# Side-chain replacements in a minibinder against a LytTR domain

The binder covers a patch of strands and adjoining loops on a LytTR family DNA-binding domain-containing protein from Spirosomataceae. This surface mixes tyrosines and hydrophobic side chains with charged groups, and the 74-residue minibinder meets it with its second and third helices.

Target sequence: MESYSSYSVKQATRATAASYSPTLQGTDIAIYIMGQIQWLSPDEITCLEGEGNYTYVYTCRGKRFLVSRTLKSLTEHLNDTFLRVHKSYIVNTGYIVDRIDDDRVIRLVCGKEVVVARRKIKEIAELLNLYQGRISA

Starting binder: QYSPLFLRIMREFAPAIRLAAELARRGNTKAFHKLMKLNRAEFRRRGGSPENEDELVQVLIDMWNAAEEAQQQQ

Structure prediction before any mutation:
Amino acid sequence: MESYSSYSVKQATRATAASYSPTLQGTDIAIYIMGQIQWLSPDEITCLEGEGNYTYVYTCRGKRFLVSRTLKSLTEHLNDTFLRVHKSYIVNTGYIVDRIDDDRVIRLVCGKEVVVARRKIKEIAELLNLYQGRISA
Amino acid sequence: QYSPLFLRIMREFAPAIRLAAELARRGNTKAFHKLMKLNRAEFRRRGGSPENEDELVQVLIDMWNAAEEAQQQQ
């Protein structure tokens, strides 16, 4: 369907932006591969890693995708299980498998390790304790 | 369904598109981001507009993602 243009990419972004912050449900993210859209659910995302104006989106199946959107721009698609732990990292707390080095590093189910910003370590640790208490093993 | 701009990009930037796939197979993100920067500059030198430059970037990203996905099937 894609008659390619920046309009097509922005059209997909406009559609998701029209959903007022869906109170923690999140919305699918368009991933373009060879001119076709794959829709990625936030529930499949383990973490996001910003790189300048681009973001790598990691999935629970061990894949990652590069999208031409900033980390901040992608936040509108995410739900309340996601936590910004570093200027370059947002993690999905539902996929954390280990908290390492006094909460300075978080390991995700896919094996990726993410650094927590020094100034956020205490805040993130407290939030993670609340989330893990809510899930209750 | 490909736009005239997309077809022109595929034709004129084929070496960059092939290199994007190769860099993805090597996992070389640093070189890939440099490739994007260099080819954005080349696109501008050839008279490309800022709006159409985004399409070049998206083509390179599409190739990177496709090549990474093919490797993830192992």

All structures and binding outcomes here are computed, not measured. Each mutant is compared with its parent, the best design up to that point, and replacements are carried forward only where stated.

## T29D and Q71A

Do T29D and Q71A leave the target bound more firmly than the starting design does? Yes, far more firmly in the prediction. On helix 2, threonine only rests against target Y56, whereas aspartate adds a hydrogen bond to it and a salt bridge to target R64. Position 71 on helix 3 makes no steady contact either way, so D29 is the likelier cause, though this pair cannot prove it. Both replacements are carried forward.

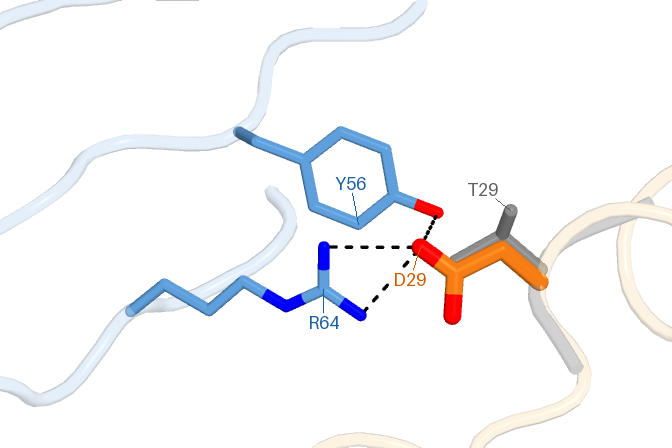
T29D, with the old side chain in gray, the new one in orange and target Y56 and R64 in blue. Here and below, any dashes link polar atoms that lie close in one sampled model; the discussion ignores those that don't recur across predictions.

## W64V

What happens to affinity when W64V is introduced? Predicted affinity falls steeply. The helix 3 tryptophan lies against target L66, and the mutant has no reliable placement on the target. Valine is probably too small to fill the space the rings leave.

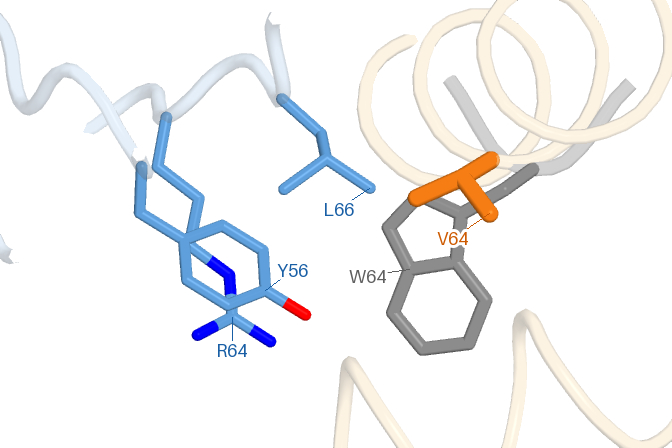
W64V beside target Y56, R64 and L66.

## E69K

Is the interaction likely to be reinforced by E69K? No, it is predicted to be badly undermined. The helix 3 glutamate forms a salt bridge with target K63, while lysine instead meets target I33 and hydrogen-bonds to Q38. Binder R40 also loses its hydrogen bond to target Y54. The new contacts apparently cannot make up for reversing a complementary charge.

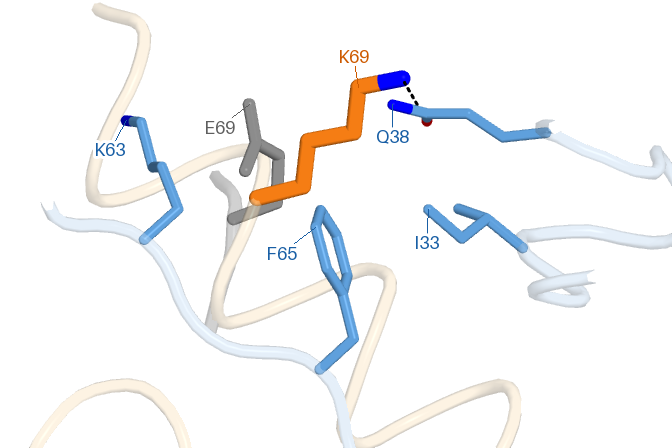
E69K with target I33, Q38, K63 and F65.

## E69F

Is the E69F mutant going to bind worse? Yes, worse, according to the model. Phenylalanine settles against target I33 and the binder shifts position. Hydrophobic contact seems a poor exchange for the salt bridge to target K63.

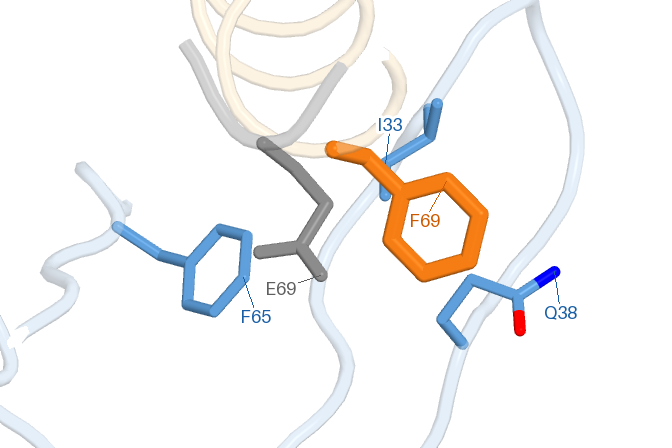
E69F near target I33, Q38 and F65, with the parent laid onto the new pose.

## N65E

Suppose N65E is introduced: what happens to binding? It is expected to weaken greatly. The helix 3 asparagine hydrogen-bonds to the backbone of target L66, and no convincing complex emerges with glutamate. A plausible reason is that glutamate cannot donate a hydrogen bond and brings a charge close to the strand.

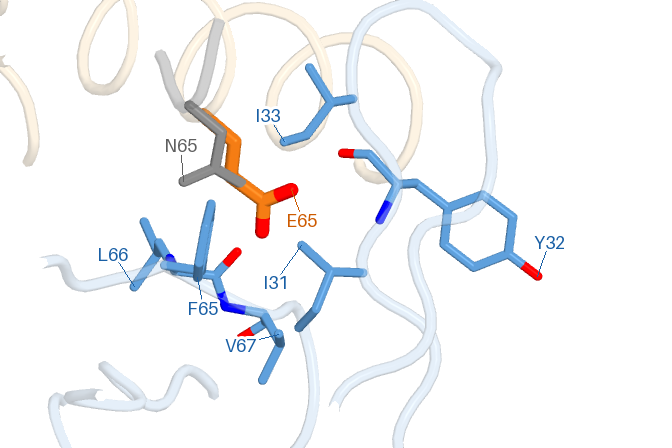
N65E laid onto the parent's pose, with target I31, Y32, I33, F65, L66 and V67.

## D29N and E69D

Would D29N and E69D be worth keeping? No, computed binding declines sharply. Asparagine still touches target Y56 but gives up that hydrogen bond and the bridge to target R64. Aspartate at 69 lies against target I33 and F65 and no longer pairs with K63, perhaps because it is too short. Either conservative replacement could account for the loss.

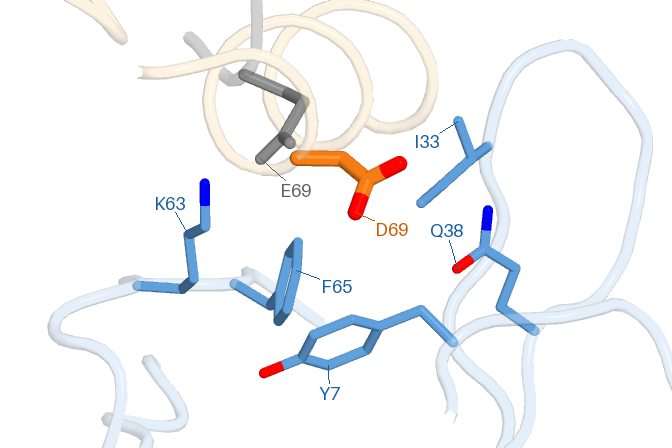
E69D with target Y7, I33, Q38, K63 and F65.

## L38R and N65E

Is the target held more firmly with L38R and N65E? No, the predicted hold is far weaker, and the binder's position becomes uncertain. L38 on helix 2 has no lasting target contact in the parent. N65E is damaging alone, and L38R does not rescue it.

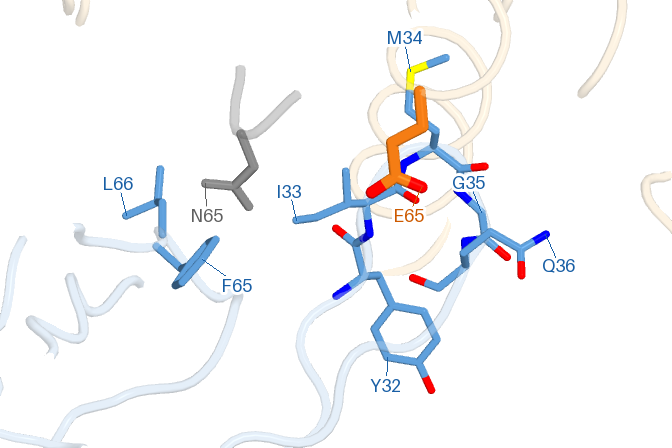
N65E laid onto the parent's pose, among target Y32, I33, M34, G35, Q36, F65 and L66.

## D54P and W64L

How does affinity respond to D54P and W64L? Modelled affinity drops heavily, and no dependable binding arrangement is found. D54 has no steady target contact, but proline may disturb helix 3. Leucine may, like valine, be too small to replace tryptophan against target L66. The two effects cannot be separated.

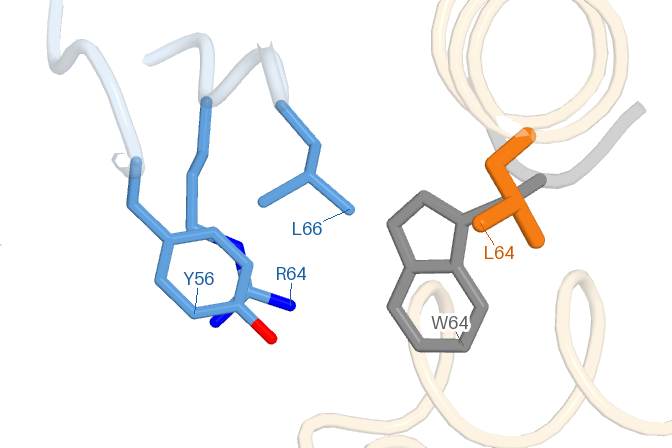
W64L beside target Y56, R64 and L66.

## R40S

Is R40S likely to reinforce the interaction? No, the prediction has it severely undermined. The helix 2 arginine hydrogen-bonds to target Y54, and with serine the binder cannot be placed with confidence. Lost reach, lost charge or both may be responsible.

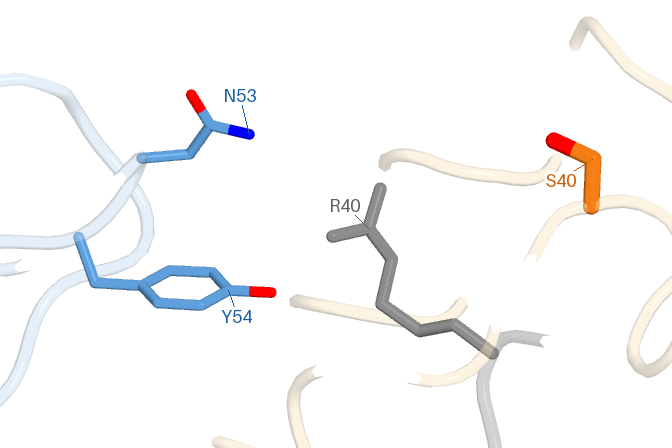
R40S laid onto the parent's pose, near target N53 and Y54.

## H33F

Will the H33F mutant bind worse? No, it is predicted to bind better. Both helix 2 rings contact target E51, Y54 and L66, but phenylalanine packs against target Y56 where histidine makes a hydrogen bond. This largely aromatic and hydrophobic patch seems to prefer a nonpolar ring. The mutant becomes the parent.

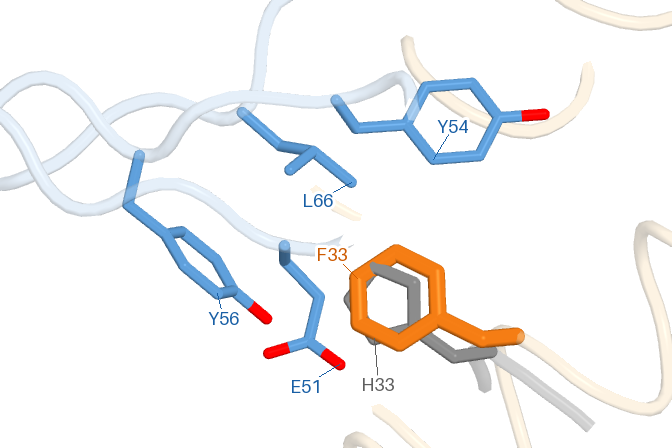
H33F among target E51, Y54, Y56 and L66.

## V57L and Q73Y

Suppose helix 3 receives V57L and Q73Y: how does binding fare? It is expected to weaken. Valine grazes target Y54 and S68, while leucine grazes only Y54, and tyrosine loses glutamine's faint contact with target K63. Such small changes do not clearly explain the result.

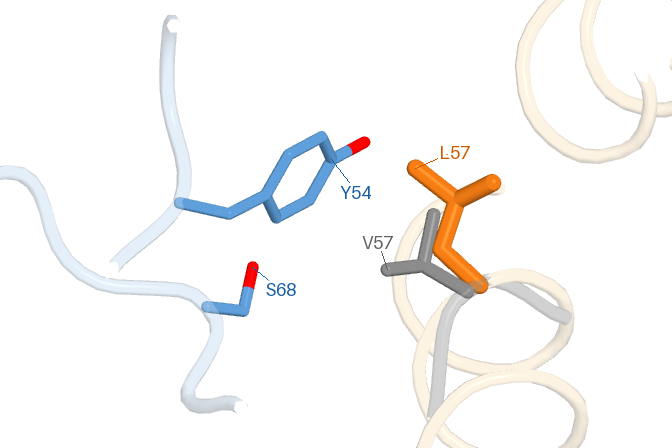
V57L near target Y54 and S68.

## F33H and Q72N

Would F33H and Q72N be worth adopting? No, predicted binding declines. Histidine touches the same target residues as phenylalanine and regains its hydrogen bond to Y56, while position 72 on helix 3 loses a glancing contact with target K63. The result fits the earlier preference for phenylalanine, although Q72N may contribute.

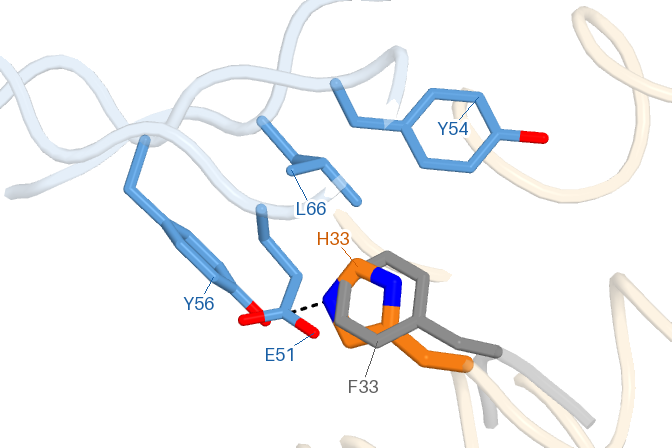
F33H among target E51, Y54, Y56 and L66.

## D29S

Does D29S hold the target more firmly than the parent does? No, far less firmly in the model, which yields no trustworthy complex. Small, neutral serine cannot reproduce aspartate's salt bridge to target R64, the probable reason.

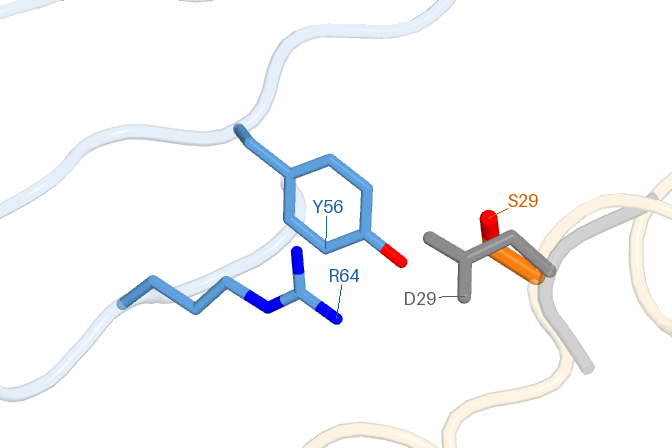
D29S beside target Y56 and R64.

## D29T

What happens to affinity when D29T restores the starting residue? Computed affinity falls a long way. Threonine still leans on target Y56, but the hydrogen bond and the bridge to target R64 vanish. Because binder A71 stays, this mutant isolates the value of aspartate.

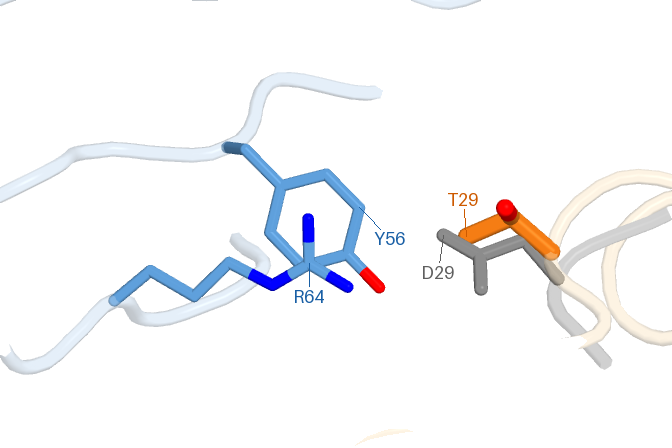
D29T beside target Y56 and R64.

## F6R

Is the interaction likely to be reinforced by F6R? Yes, it is predicted to strengthen. On helix 1, phenylalanine makes no steady target contact, and arginine only brushes target G35, too little to explain the gain. F6R is carried forward.

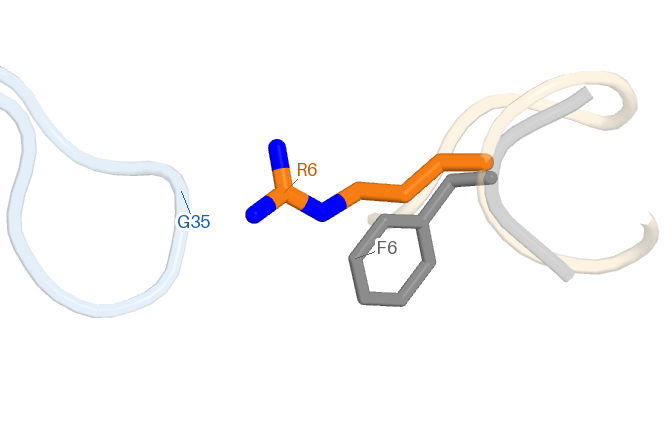
F6R near target G35.

## N52D

Is the N52D mutant going to bind worse? No, about equally in the prediction. Neither side chain at this helix 3 position engages the target steadily, which probably makes the added charge harmless. The parent keeps N52.

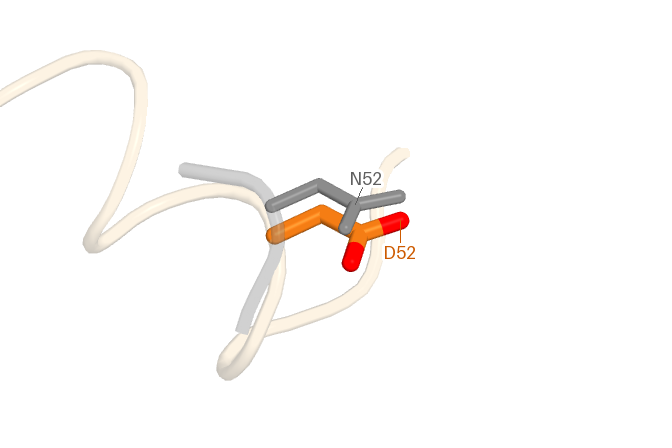
N52D, with no target residue close enough to be drawn.

## F32L and Q58Y

Suppose F32L and Q58Y are introduced together: what becomes of binding? It is expected to weaken greatly. On helix 2, leucine scarcely reaches target L66, which phenylalanine packs against. On helix 3, tyrosine meets target R14 in place of glutamine's partner, Y32. Binder D29 also loses its bridge to target R64, so the harm may spread beyond the replaced sites, and neither replacement can be singled out.

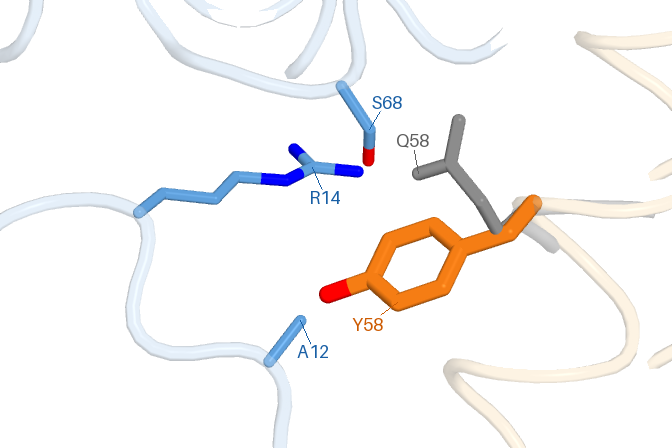
Q58Y near target A12, R14 and S68, with the parent laid onto the new pose.

## Q1S and I61M

Would Q1S and I61M be worth keeping? No, modelled binding declines steeply. Serine at the binder's N terminus loses a marginal contact with target Q36. On helix 3, methionine keeps isoleucine's contacts with target Y54, L66 and S68 and adds V67. The contacts leave the decline unexplained, though flexible methionine may fit less snugly.

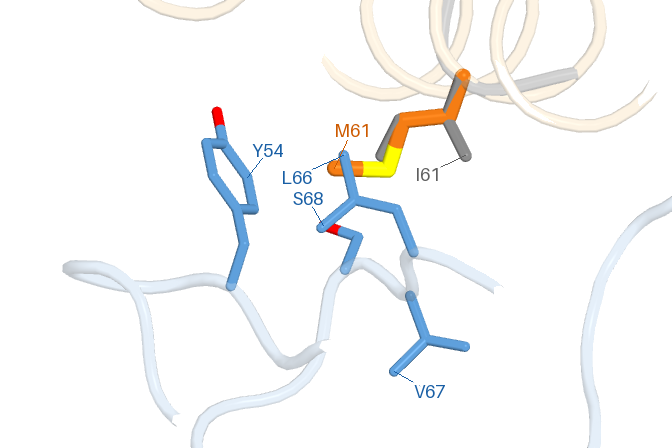
I61M with target Y54, L66, V67 and S68, the parent laid onto the new pose.

## R40K

Does R40K leave the target more firmly bound? No, about as firmly, by prediction. Lysine only skims target Y54, without arginine's hydrogen bond. Set beside R40S, this suggests that length or positive charge matters more than that bond. The parent keeps R40.

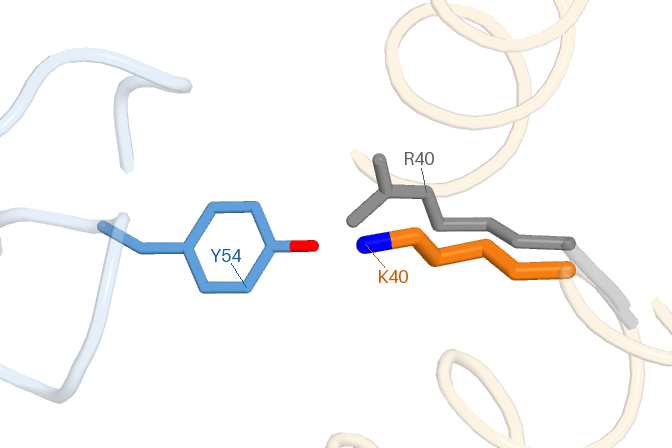
R40K beside target Y54.

## The resulting design and what the target wants

The best design carries T29D, Q71A, H33F and F6R. Its interface is modelled with confidence, and it is predicted to bind far better than the starting design.

Final binder: QYSPLRLRIMREFAPAIRLAAELARRGNDKAFFKLMKLNRAEFRRRGGSPENEDELVQVLIDMWNAAEEAAQQQ

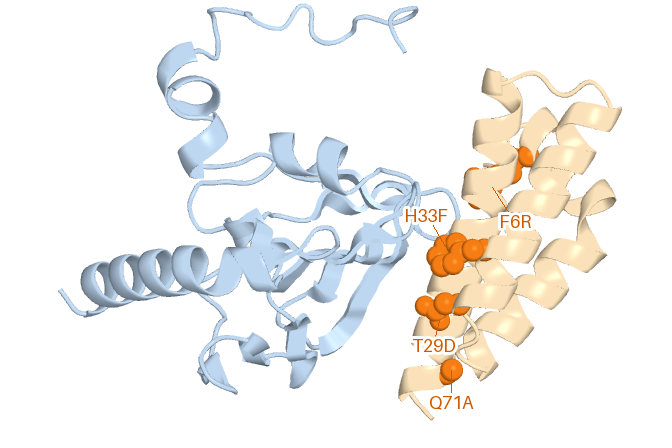
The final complex, with the target in pale blue, the binder in pale orange and side chains that differ from the start as orange spheres.

The predictions favor a hydrophobic core over target Y54, Y56 and L66, supplied by binder F32, F33, M36, I61 and W64. Phenylalanine is preferred to histidine at 33, and tryptophan to a small branched residue at 64. The evidence for keeping F32 and I61 comes only from paired replacements.

Around this core, they favor acidic side chains facing the target's basic ones: binder D29 and the untested E68 pair with target R64, and binder E69 with target K63. They also favor asparagine at binder position 65 to bond with the target backbone, a long positive side chain at 40 and, for unclear reasons, arginine at 6. They argue against neutral residues at 29, a positive or aromatic residue at 69, glutamate at 65 and small side chains at 40 or 64.